Student: The surface this nanobody covers is a helix near the target's N-terminus, the residues leading into it, and a neighbouring strand. The target is a bacterial polymerase nucleotidyl transferase domain-containing protein.

Its sequence is: MAARAYLVVVEEYLEELERNNIPVQEAIIFGSYAKGSPKEESDIDIAIISGAFTGDRFEDRRRIVPLRRKIDSRLEPIPFRPEDFYKGGNLADEIKRTGKVIKGDLRT

The starting binder is: QLQLVESGGGLVQAGGSLRLSCTASGSTYAMGWFRQGPGKEREFVAYIGGSYGTTYYADSVKGRFTISRDNAKNTLYLQMNSLKSEDTAVYYCAAYLRGGGGEPVWGKGTRVTVSS

Here is the predicted structure of the unmutated complex.
């Protein structure tokens, strides 16, 4: 990986979510950036686990995708309620297996 | 203009320890350490996050090196234990600023030589 730290833009995005009343319990980078094989135009896939989400992915993405505008347009956030993430499923299981944890908060 | 000054480099025997410091002239967000060994490209060593303090290490140093920072002193540290000859390199401090798009500001480097 070059000196350019995609981790920095992810952290800034998480702060923006919190400023917009979306507390982030866990955040996990997955996809090509987590595997270390991103191309220049690759999306930065980031799973956002928050109790503030409704569980309707369309509605939850409408709250969080626009917030990337001032940070980095490559960010591709995937919202999860905690119960939906830990219940599992193909995507959630892949994220747990291959992801890079940026923030972990199991309780509060 | 942000400036980074590394210190703490030197000659040390294999198995020894060394602590590098990097003092920033102003506020930083995330920070990291990189190194460039003889005849090699600059490579990642360690990263510490700006918001949550999450740390990442290159596999080659995991368990031996520890990154930390003291925000009150604007200082980044790298504690290097169980040093090996392959750790010989110029070590560079990197600082990332809010809104900088992940582009680092670099220090001038400090030389670490690990002898047998």
């Amino acid at each position: 990986m070059a000196a350019r730290a995609y981790l920095v833009v992810v952290e800034e995005y998480l702060e923006e979510l919190e400023r917009n009343n979306i507390p982030v319990q866990e955040a996990i980078i997955f996809g090509s950036y987590a595997k270390g094989s991103p191309k220049e135009e690759s999306d930065i896939d980031i799973a956002i686990i928050s109790g503030a989400f409704t569980g309707d992915r369309f509605e939850d993405r409408r709250r969080i995708v626009p917030l990337r505008r001032k940070i980095d347009s490559r960010l591709e956030p995937i919202p999860f309620r905690p119960e939906d993430f830990y219940k599992g499923g193909n995507l959630a299981d892949e994220i747990k297996r291959t992801g890079k944890v940026i923030k972990g908060d199991l309780r509060t | 203009q942000l400036q980074l000054v590394e210190s703490g480099g030197g000659l040390v025997q294999a198995g020894g320890s060394l602590r590098l410091s990097c003092t920033a002239s102003g506020s930083t967000y995330a920070m990291g350490w990189f190194r460039q060994g003889p005849g090699k490209e600059r490579e990642f060593v360690a990263y510490i996050g700006g918001s949550y303090g999450t740390t990442y290490y290159a596999d080659s140093v995991k368990g031996r090196f520890t990154i930390s920072r003291d925000n009150a002193k604007n200082t980044l540290y790298l504690q290097m234990n169980s040093l090996k000859s392959e750790d010989t390199a110029v070590y560079y401090c990197a600082a990332y600023l809010r809104g900088g798009g992940g582009e680092p500001v670099w220090g001038k480097g400090t030389r670490v030589t690990v002898s047998s």

What does that surface offer?

Tutor: The target's helix presents nonpolar Leu7 and Val8, then acidic Glu11, Glu12, Glu15 and Glu18. Its strand runs from Lys100 to Lys103. Numbering is sequential along each chain, with no antibody scheme. All structures and outcomes here are computed rather than measured.

Student: How does the p.Gly49Asn variant stack up against the starting binder?

Tutor: Far behind it in predicted binding. Binder Gly49 only grazes target Glu11, yet with asparagine the complex cannot be modelled reliably. The position may lack room for a side chain, or need glycine's backbone freedom.

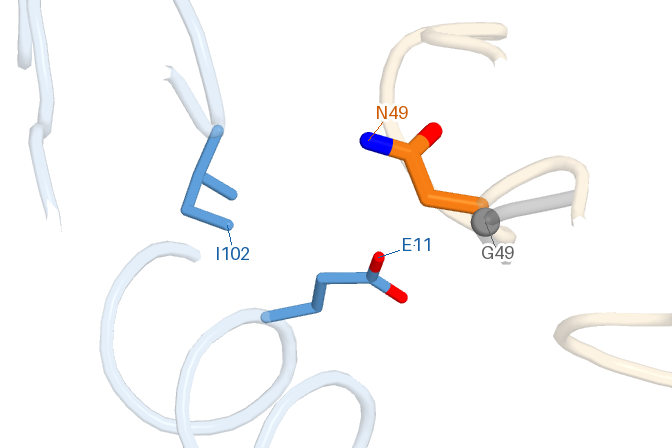
Binder edit p.Gly49Asn, with the old residue in gray, the new side chain in orange, and target Glu11 and Ile102 in blue. Here and below, any dashes link polar atoms that lie close in one sampled model; the text counts only contacts that most of the models share.

Student: Is p.Thr54Ser + p.Leu97Gly enhancing, neutral or detrimental for affinity?

Tutor: Strongly detrimental, by prediction. Binder Thr54 rests against target Ile102 and hydrogen-bonds to its backbone, while binder Leu97 skims target Glu12. The variant has no dependable placement, and neither edit can be singled out.

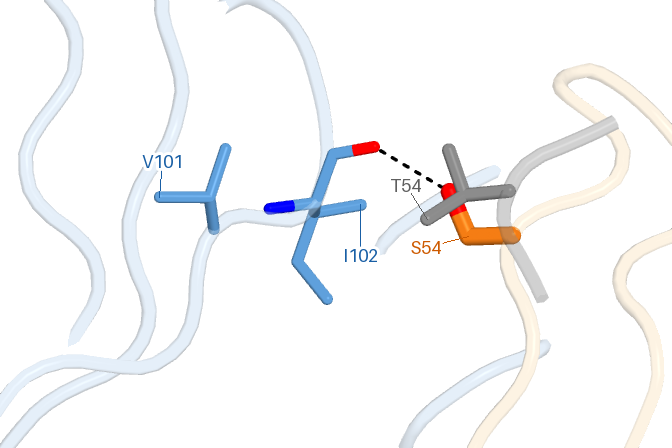
The p.Thr54Ser edit with target Val101 and Ile102.

Student: Would p.Gly49Tyr + p.Gly101Met strengthen the binder's grip?

Tutor: No, the predicted grip is much weaker. These glycines lightly brush target Glu11 and Val9, respectively, and with larger residues no convincing complex emerges. Crowding or altered loop shape could be responsible.

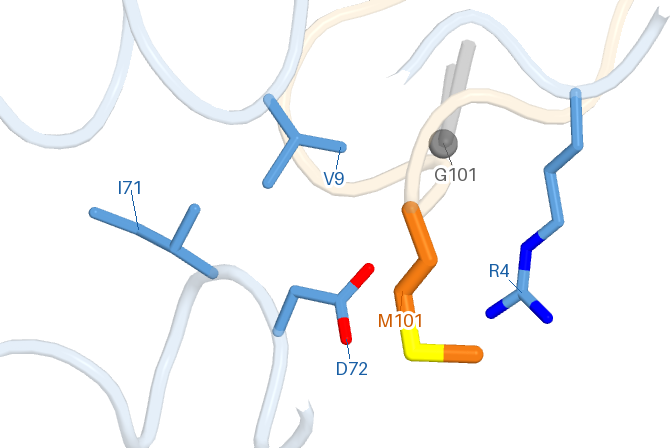
The p.Gly101Met edit with target Arg4, Val9, Ile71 and Asp72.

Student: Is p.Tyr47Glu + p.Pro104Tyr an upgrade?

Tutor: No, a large predicted downgrade. Binder Tyr47 covers target Leu7 and Val8 and hydrogen-bonds to Glu11, while binder Pro104 just reaches target Ala3. The variant's placement is uncertain, but a carboxylate plausibly suits neither that nonpolar patch nor the nearby acid.

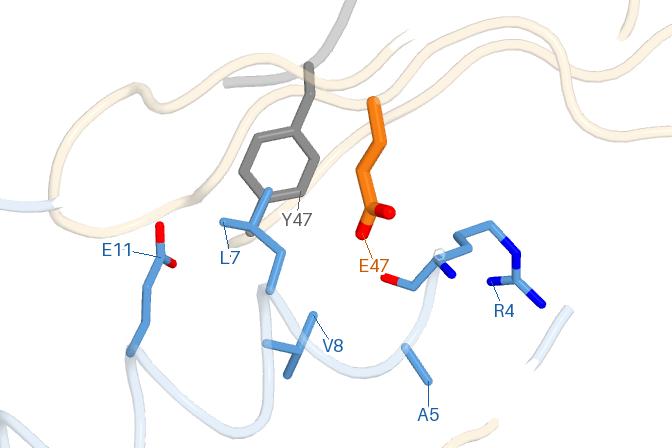
The p.Tyr47Glu edit with target Leu7, Val8 and Glu11.

Student: How does p.Arg98Pro compare with the running best?

Tutor: It is predicted to fall far behind. Binder Arg98 forms a salt bridge with target Glu15, and with proline no reliable arrangement appears. Proline both removes the charge and constrains the backbone, so either could matter.

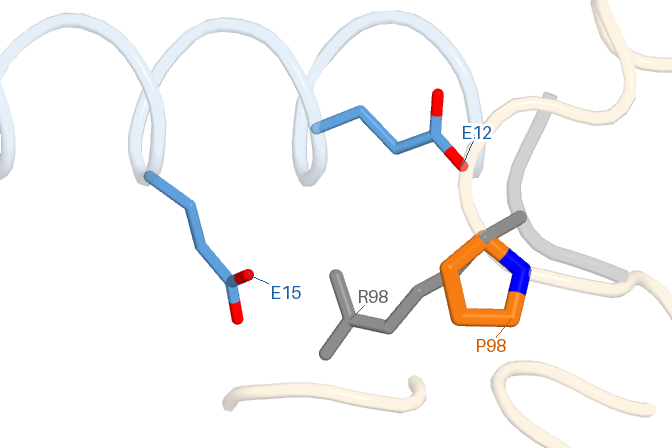
The p.Arg98Pro edit with target Glu12 and Glu15.

Student: How would you classify p.Tyr29Phe + p.Arg98Pro?

Tutor: Strongly detrimental to computed affinity. Binder Tyr29 lies across target Val8, Glu11, Glu12 and Glu15, but phenylalanine's contacts are unknown because the complex is again unresolved. Replacing the salt-bridging arginine with proline does comparable harm alone, so this says little about phenylalanine.

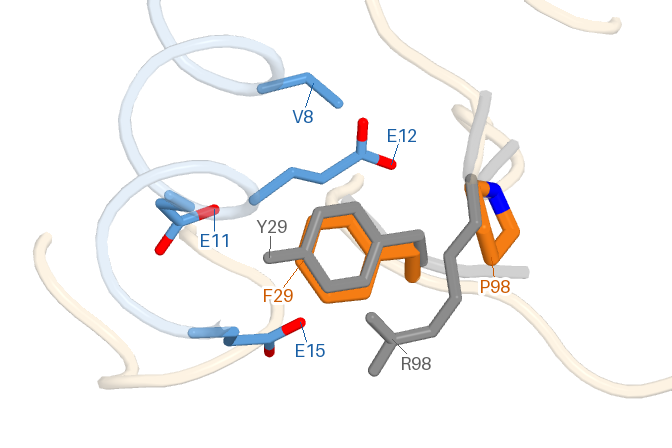
The p.Tyr29Phe + p.Arg98Pro edits with target Val8, Glu11, Glu12 and Glu15.

Student: Would p.Gly49Leu + p.Tyr96Leu tighten the hold?

Tutor: No, it is expected to loosen greatly. Binder Tyr96 hydrogen-bonds to the backbone of target Ala3 and leans on Val8. The variant gives up that ring and hydroxyl, adds bulk near target Glu11, and finds no trustworthy fit. The starting design remains the running best.

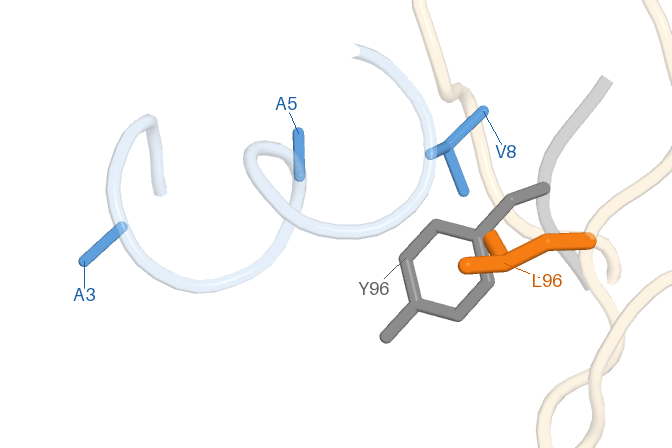
The p.Tyr96Leu edit with target Ala3, Ala5 and Val8.

Student: Is p.Ser51Lys an upgrade?

Tutor: Yes, a predicted upgrade, and it becomes the running best. Like serine, binder Lys51 makes a backbone hydrogen bond to target Glu11 and touches Glu15. It loses serine's hydrogen bond to target Glu15 and its packing against Glu11, so the contacts don't explain the gain. General attraction to the acidic helix might.

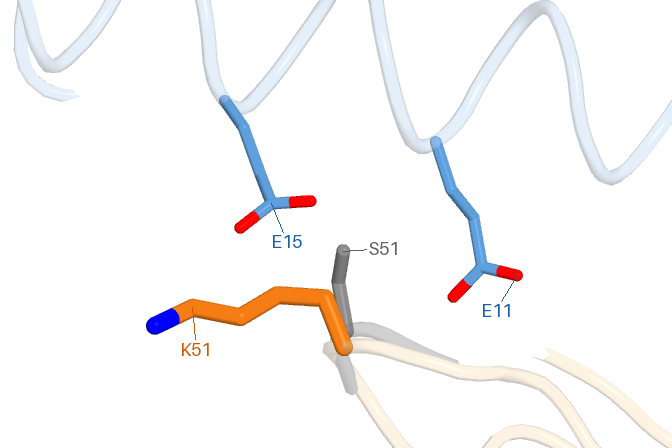
The p.Ser51Lys edit with target Glu11 and Glu15.

Student: Where does p.Pro104Gly stand against the running best?

Tutor: Behind it, as modelled. Binder Pro104 has a glancing contact with target Ala3, whereas glycine makes no lasting contact. That touch, or proline's stiffness, may help in this setting.

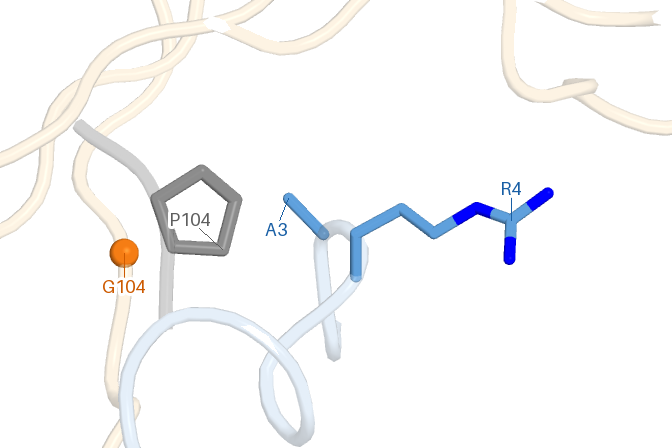
The p.Pro104Gly edit with target Ala3 and Arg4.

Student: Enhancing, neutral or detrimental: p.Tyr29Phe + p.Gly50Arg?

Tutor: Detrimental, by prediction. Binder Phe29 keeps its helix contacts but lacks the hydrogen bond that tyrosine makes to target Glu15 in the running best. Binder Arg50 retains glycine's backbone bond to target Glu11, while binder Lys51 leaves target Glu15 for a salt bridge with Glu18. Either the missing hydroxyl or arginine's bulk could be the cost.

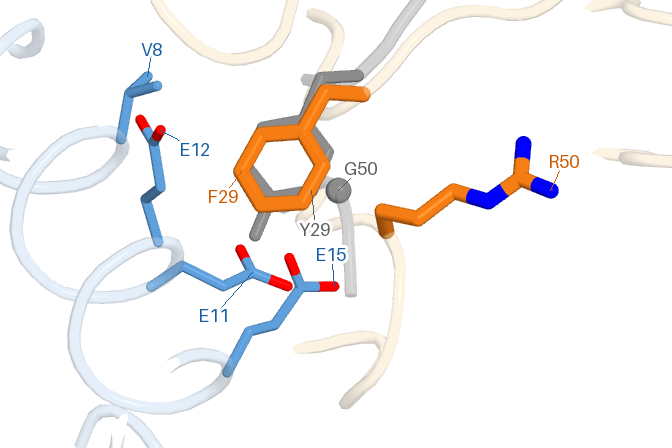
The p.Tyr29Phe + p.Gly50Arg edits with target Val8, Glu11, Glu12 and Glu15.

Student: Would p.Thr54Tyr + p.Tyr56Glu strengthen the grip?

Tutor: Yes, predicted binding is much stronger, and both edits carry forward. Binder position 54 trades threonine's hydrogen bond to the backbone of target Ile102 for a ring lying against Leu7, Lys100, Val101 and Ile102. Binder position 56 gives up packing against target Leu7 and Lys100 and a bond to Val101's backbone, forming salt bridges with Arg4 and Lys100 instead.

Binder Tyr52 also gains contact with target Glu15 and a hydrogen bond to Glu18, and binder Tyr96 settles against target Ala3. The new ring seems to take over the nonpolar patch, freeing its neighbour to pair charges.

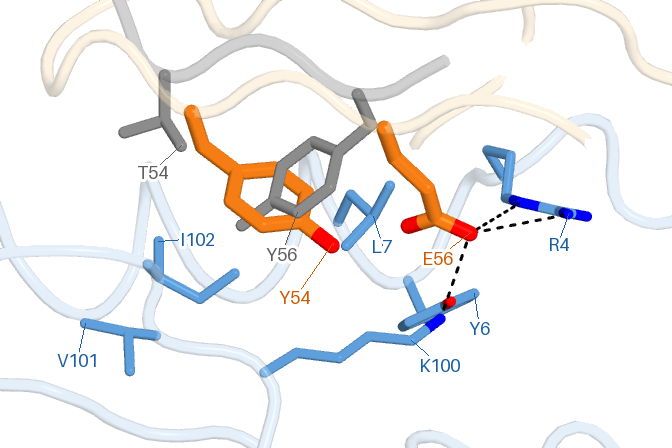
The p.Thr54Tyr + p.Tyr56Glu edits with target Arg4, Leu7, Lys100, Val101 and Ile102.

Student: Is p.Tyr54Thr + p.Arg98Gly an upgrade?

Tutor: No, a steep computed downgrade. It removes both the ring against the target's strand and the salt bridge to target Glu15, leaving no credible bound structure. Their shares of the loss cannot be separated.

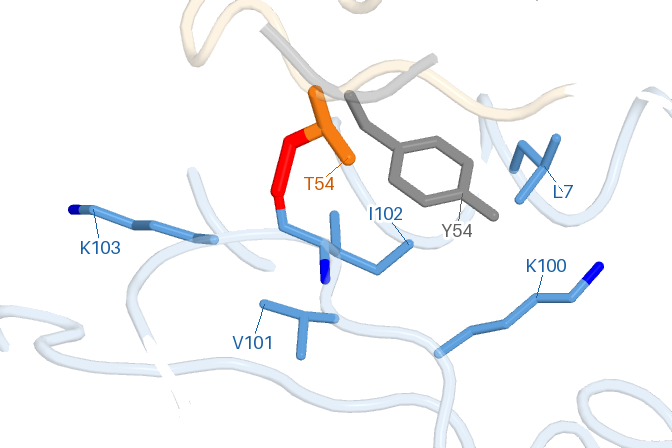
The p.Tyr54Thr edit with target Leu7 and Lys100 through Lys103.

Student: How does p.Tyr54Lys stack up?

Tutor: Far behind the running best in predicted binding. Lysine still meets target Val101 and Ile102 and hydrogen-bonds to Val101's backbone, but loses Leu7 and Lys100. Binder Glu56 loses its bridge to target Arg4, and binder Tyr52 its bond to target Glu18. A broad ring apparently spans helix and strand better than a flexible cation.

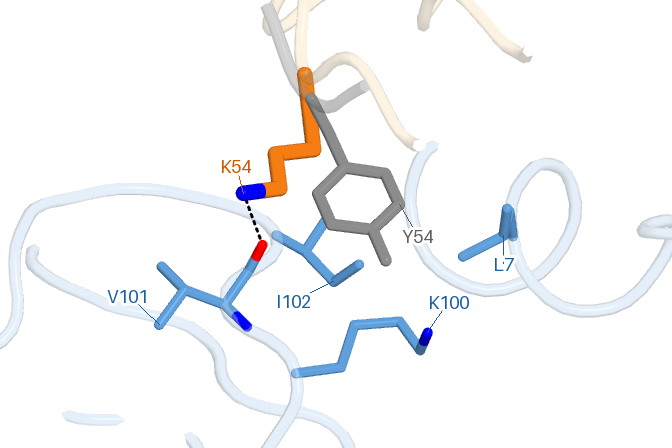
The p.Tyr54Lys edit with target Leu7, Lys100, Val101 and Ile102.

Student: How would you classify p.Tyr29Lys + p.Tyr47Phe?

Tutor: Strongly detrimental to modelled affinity. Binder Lys29 keeps target Val8 and forms a salt bridge with Glu15, but no longer covers Glu11 and Glu12. Binder Phe47 keeps target Arg4 and Leu7, losing Val8 and the hydrogen bond to Glu11. Binder Tyr52 also loses contacts with target Glu15 and Glu18. The new charge pair seems insufficient compensation.

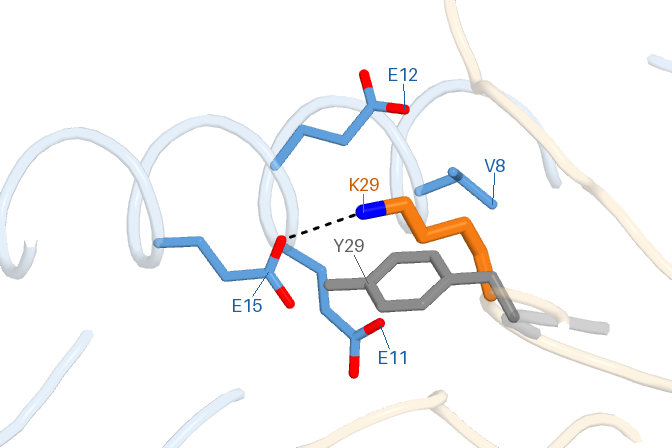
The p.Tyr29Lys edit with target Val8, Glu11, Glu12 and Glu15.

Student: Would p.Glu56Phe give a firmer grip?

Tutor: No, a much weaker one is predicted. Phenylalanine lies against target Leu7, Lys100 and Ile102 but forfeits the salt bridges to Arg4 and Lys100. Binder Tyr54 reaches target Lys103 and Gly104, while binder Tyr52 loses contacts with target Glu15 and Glu18. With a ring already at binder position 54, charge pairing appears more valuable here.

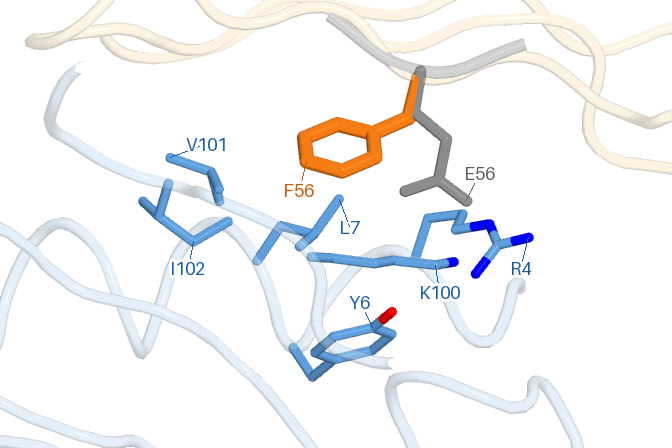
The p.Glu56Phe edit with target Arg4, Leu7, Lys100 and Ile102.

Student: Is p.Tyr96Phe + p.Pro104Gly an upgrade?

Tutor: Yes, a predicted upgrade, and both edits join the running best. Binder Phe96 keeps target Val8 and exchanges Ala3, hydrogen bond included, for Met1 and Arg4. Binder position 104 goes from resting on target Ala3 to grazing Met1. Binder Phe34 also leaves target Ala3, and binder Tyr47 loses target Val8 and its bond to Glu11.

The target's N-terminus may sit more comfortably this way. The glycine edit alone is unfavorable in an earlier design, but no variant isolates phenylalanine, so the credit belongs to the pair.

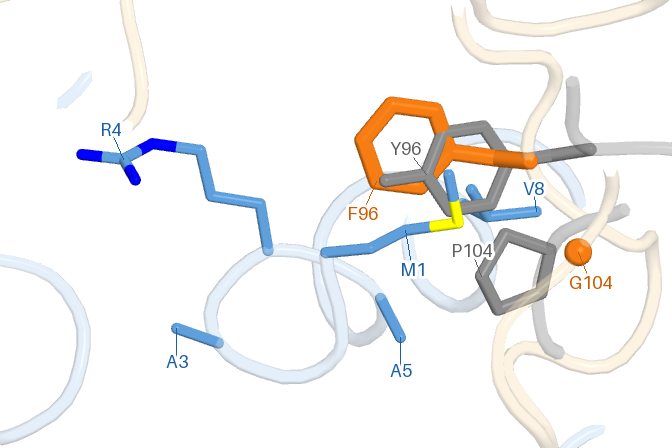
The p.Tyr96Phe + p.Pro104Gly edits with target Met1, Ala3, Arg4 and Val8.

Student: How does p.Tyr47Leu compare with the running best?

Tutor: Far behind, by prediction. Leucine meets target Arg4 and Leu7 just as tyrosine does, so local contacts don't explain it. Elsewhere, binder Tyr29 loses its hydrogen bond to target Glu15, and binder Lys51 abandons target Glu11 and Glu15 for a salt bridge with Glu18. The ring may help seat the whole binder.

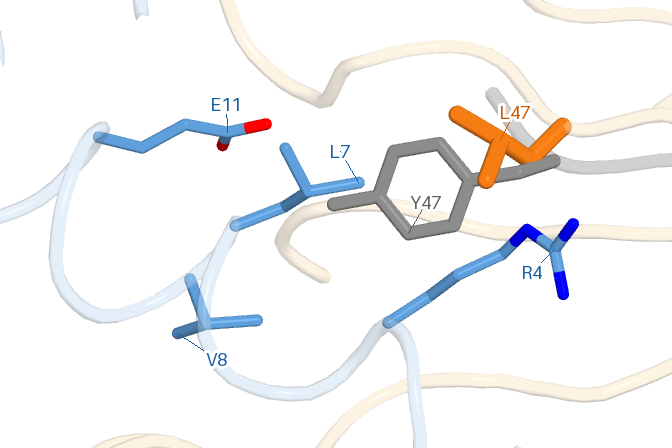
The p.Tyr47Leu edit with target Arg4, Leu7, Val8 and Glu11.

Student: Is p.Tyr52Asn + p.Gly100Thr enhancing, neutral or detrimental?

Tutor: Detrimental to expected affinity. Binder Tyr52 touches target Glu11, Leu14, Glu15 and Lys103, with hydrogen bonds to Glu11, Glu18 and Glu15's backbone. Asparagine retains only the contacts with target Glu11. Binder Gly100 skims the helix, while threonine makes no persistent contact. The lost ring is a plausible cause, though it isn't isolated.

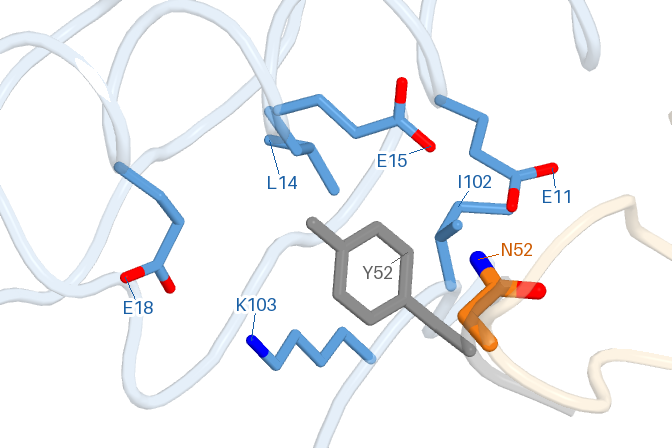
The p.Tyr52Asn edit with target Glu11, Leu14, Glu15, Glu18 and Lys103.

Student: Which design is best overall?

Tutor: The one carrying p.Ser51Lys + p.Thr54Tyr + p.Tyr56Glu + p.Tyr96Phe + p.Pro104Gly. It is predicted to bind far better than the start, with a confidently modelled interface.

Its sequence is: QLQLVESGGGLVQAGGSLRLSCTASGSTYAMGWFRQGPGKEREFVAYIGGKYGYTEYADSVKGRFTISRDNAKNTLYLQMNSLKSEDTAVYYCAAFLRGGGGEGVWGKGTRVTVSS

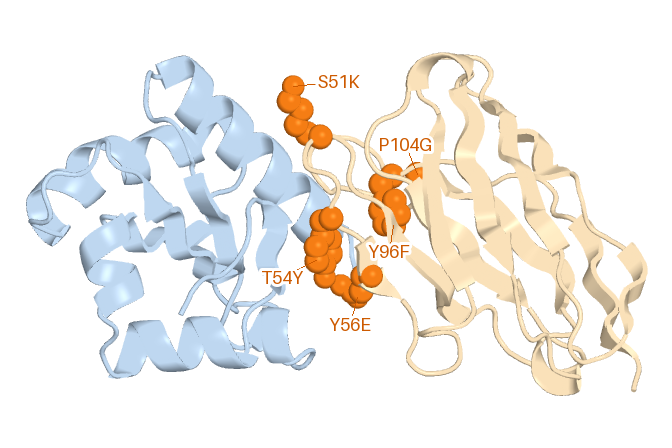
The whole final complex, with the target pale blue, the binder pale orange, and side chains that differ from the start as orange spheres.

Student: So what does this target want from a binder?

Tutor: Along the target's acidic helix, the predictions favor binder tyrosines at 29 and 52 for packing and hydrogen bonding, and positive side chains at 51 and 98. The binder's backbone at 50 to 52 holds target Glu11, and at 99 it holds target Glu12.

Between helix and strand, they favor binder Tyr54 over target Leu7, Val101 and Ile102, with binder Glu56 pairing with target Arg4 and Lys100. Toward the target's N-terminus, they favor binder Tyr47, and Phe96 together with Gly104.

In the binder, they argue against enlarging Gly49, putting proline at 98, or swapping the ring at 47 for leucine, the ring at 54 for lysine or the acid at 56 for phenylalanine. They also caution against counting on a new salt bridge when it costs established packing and hydrogen bonds.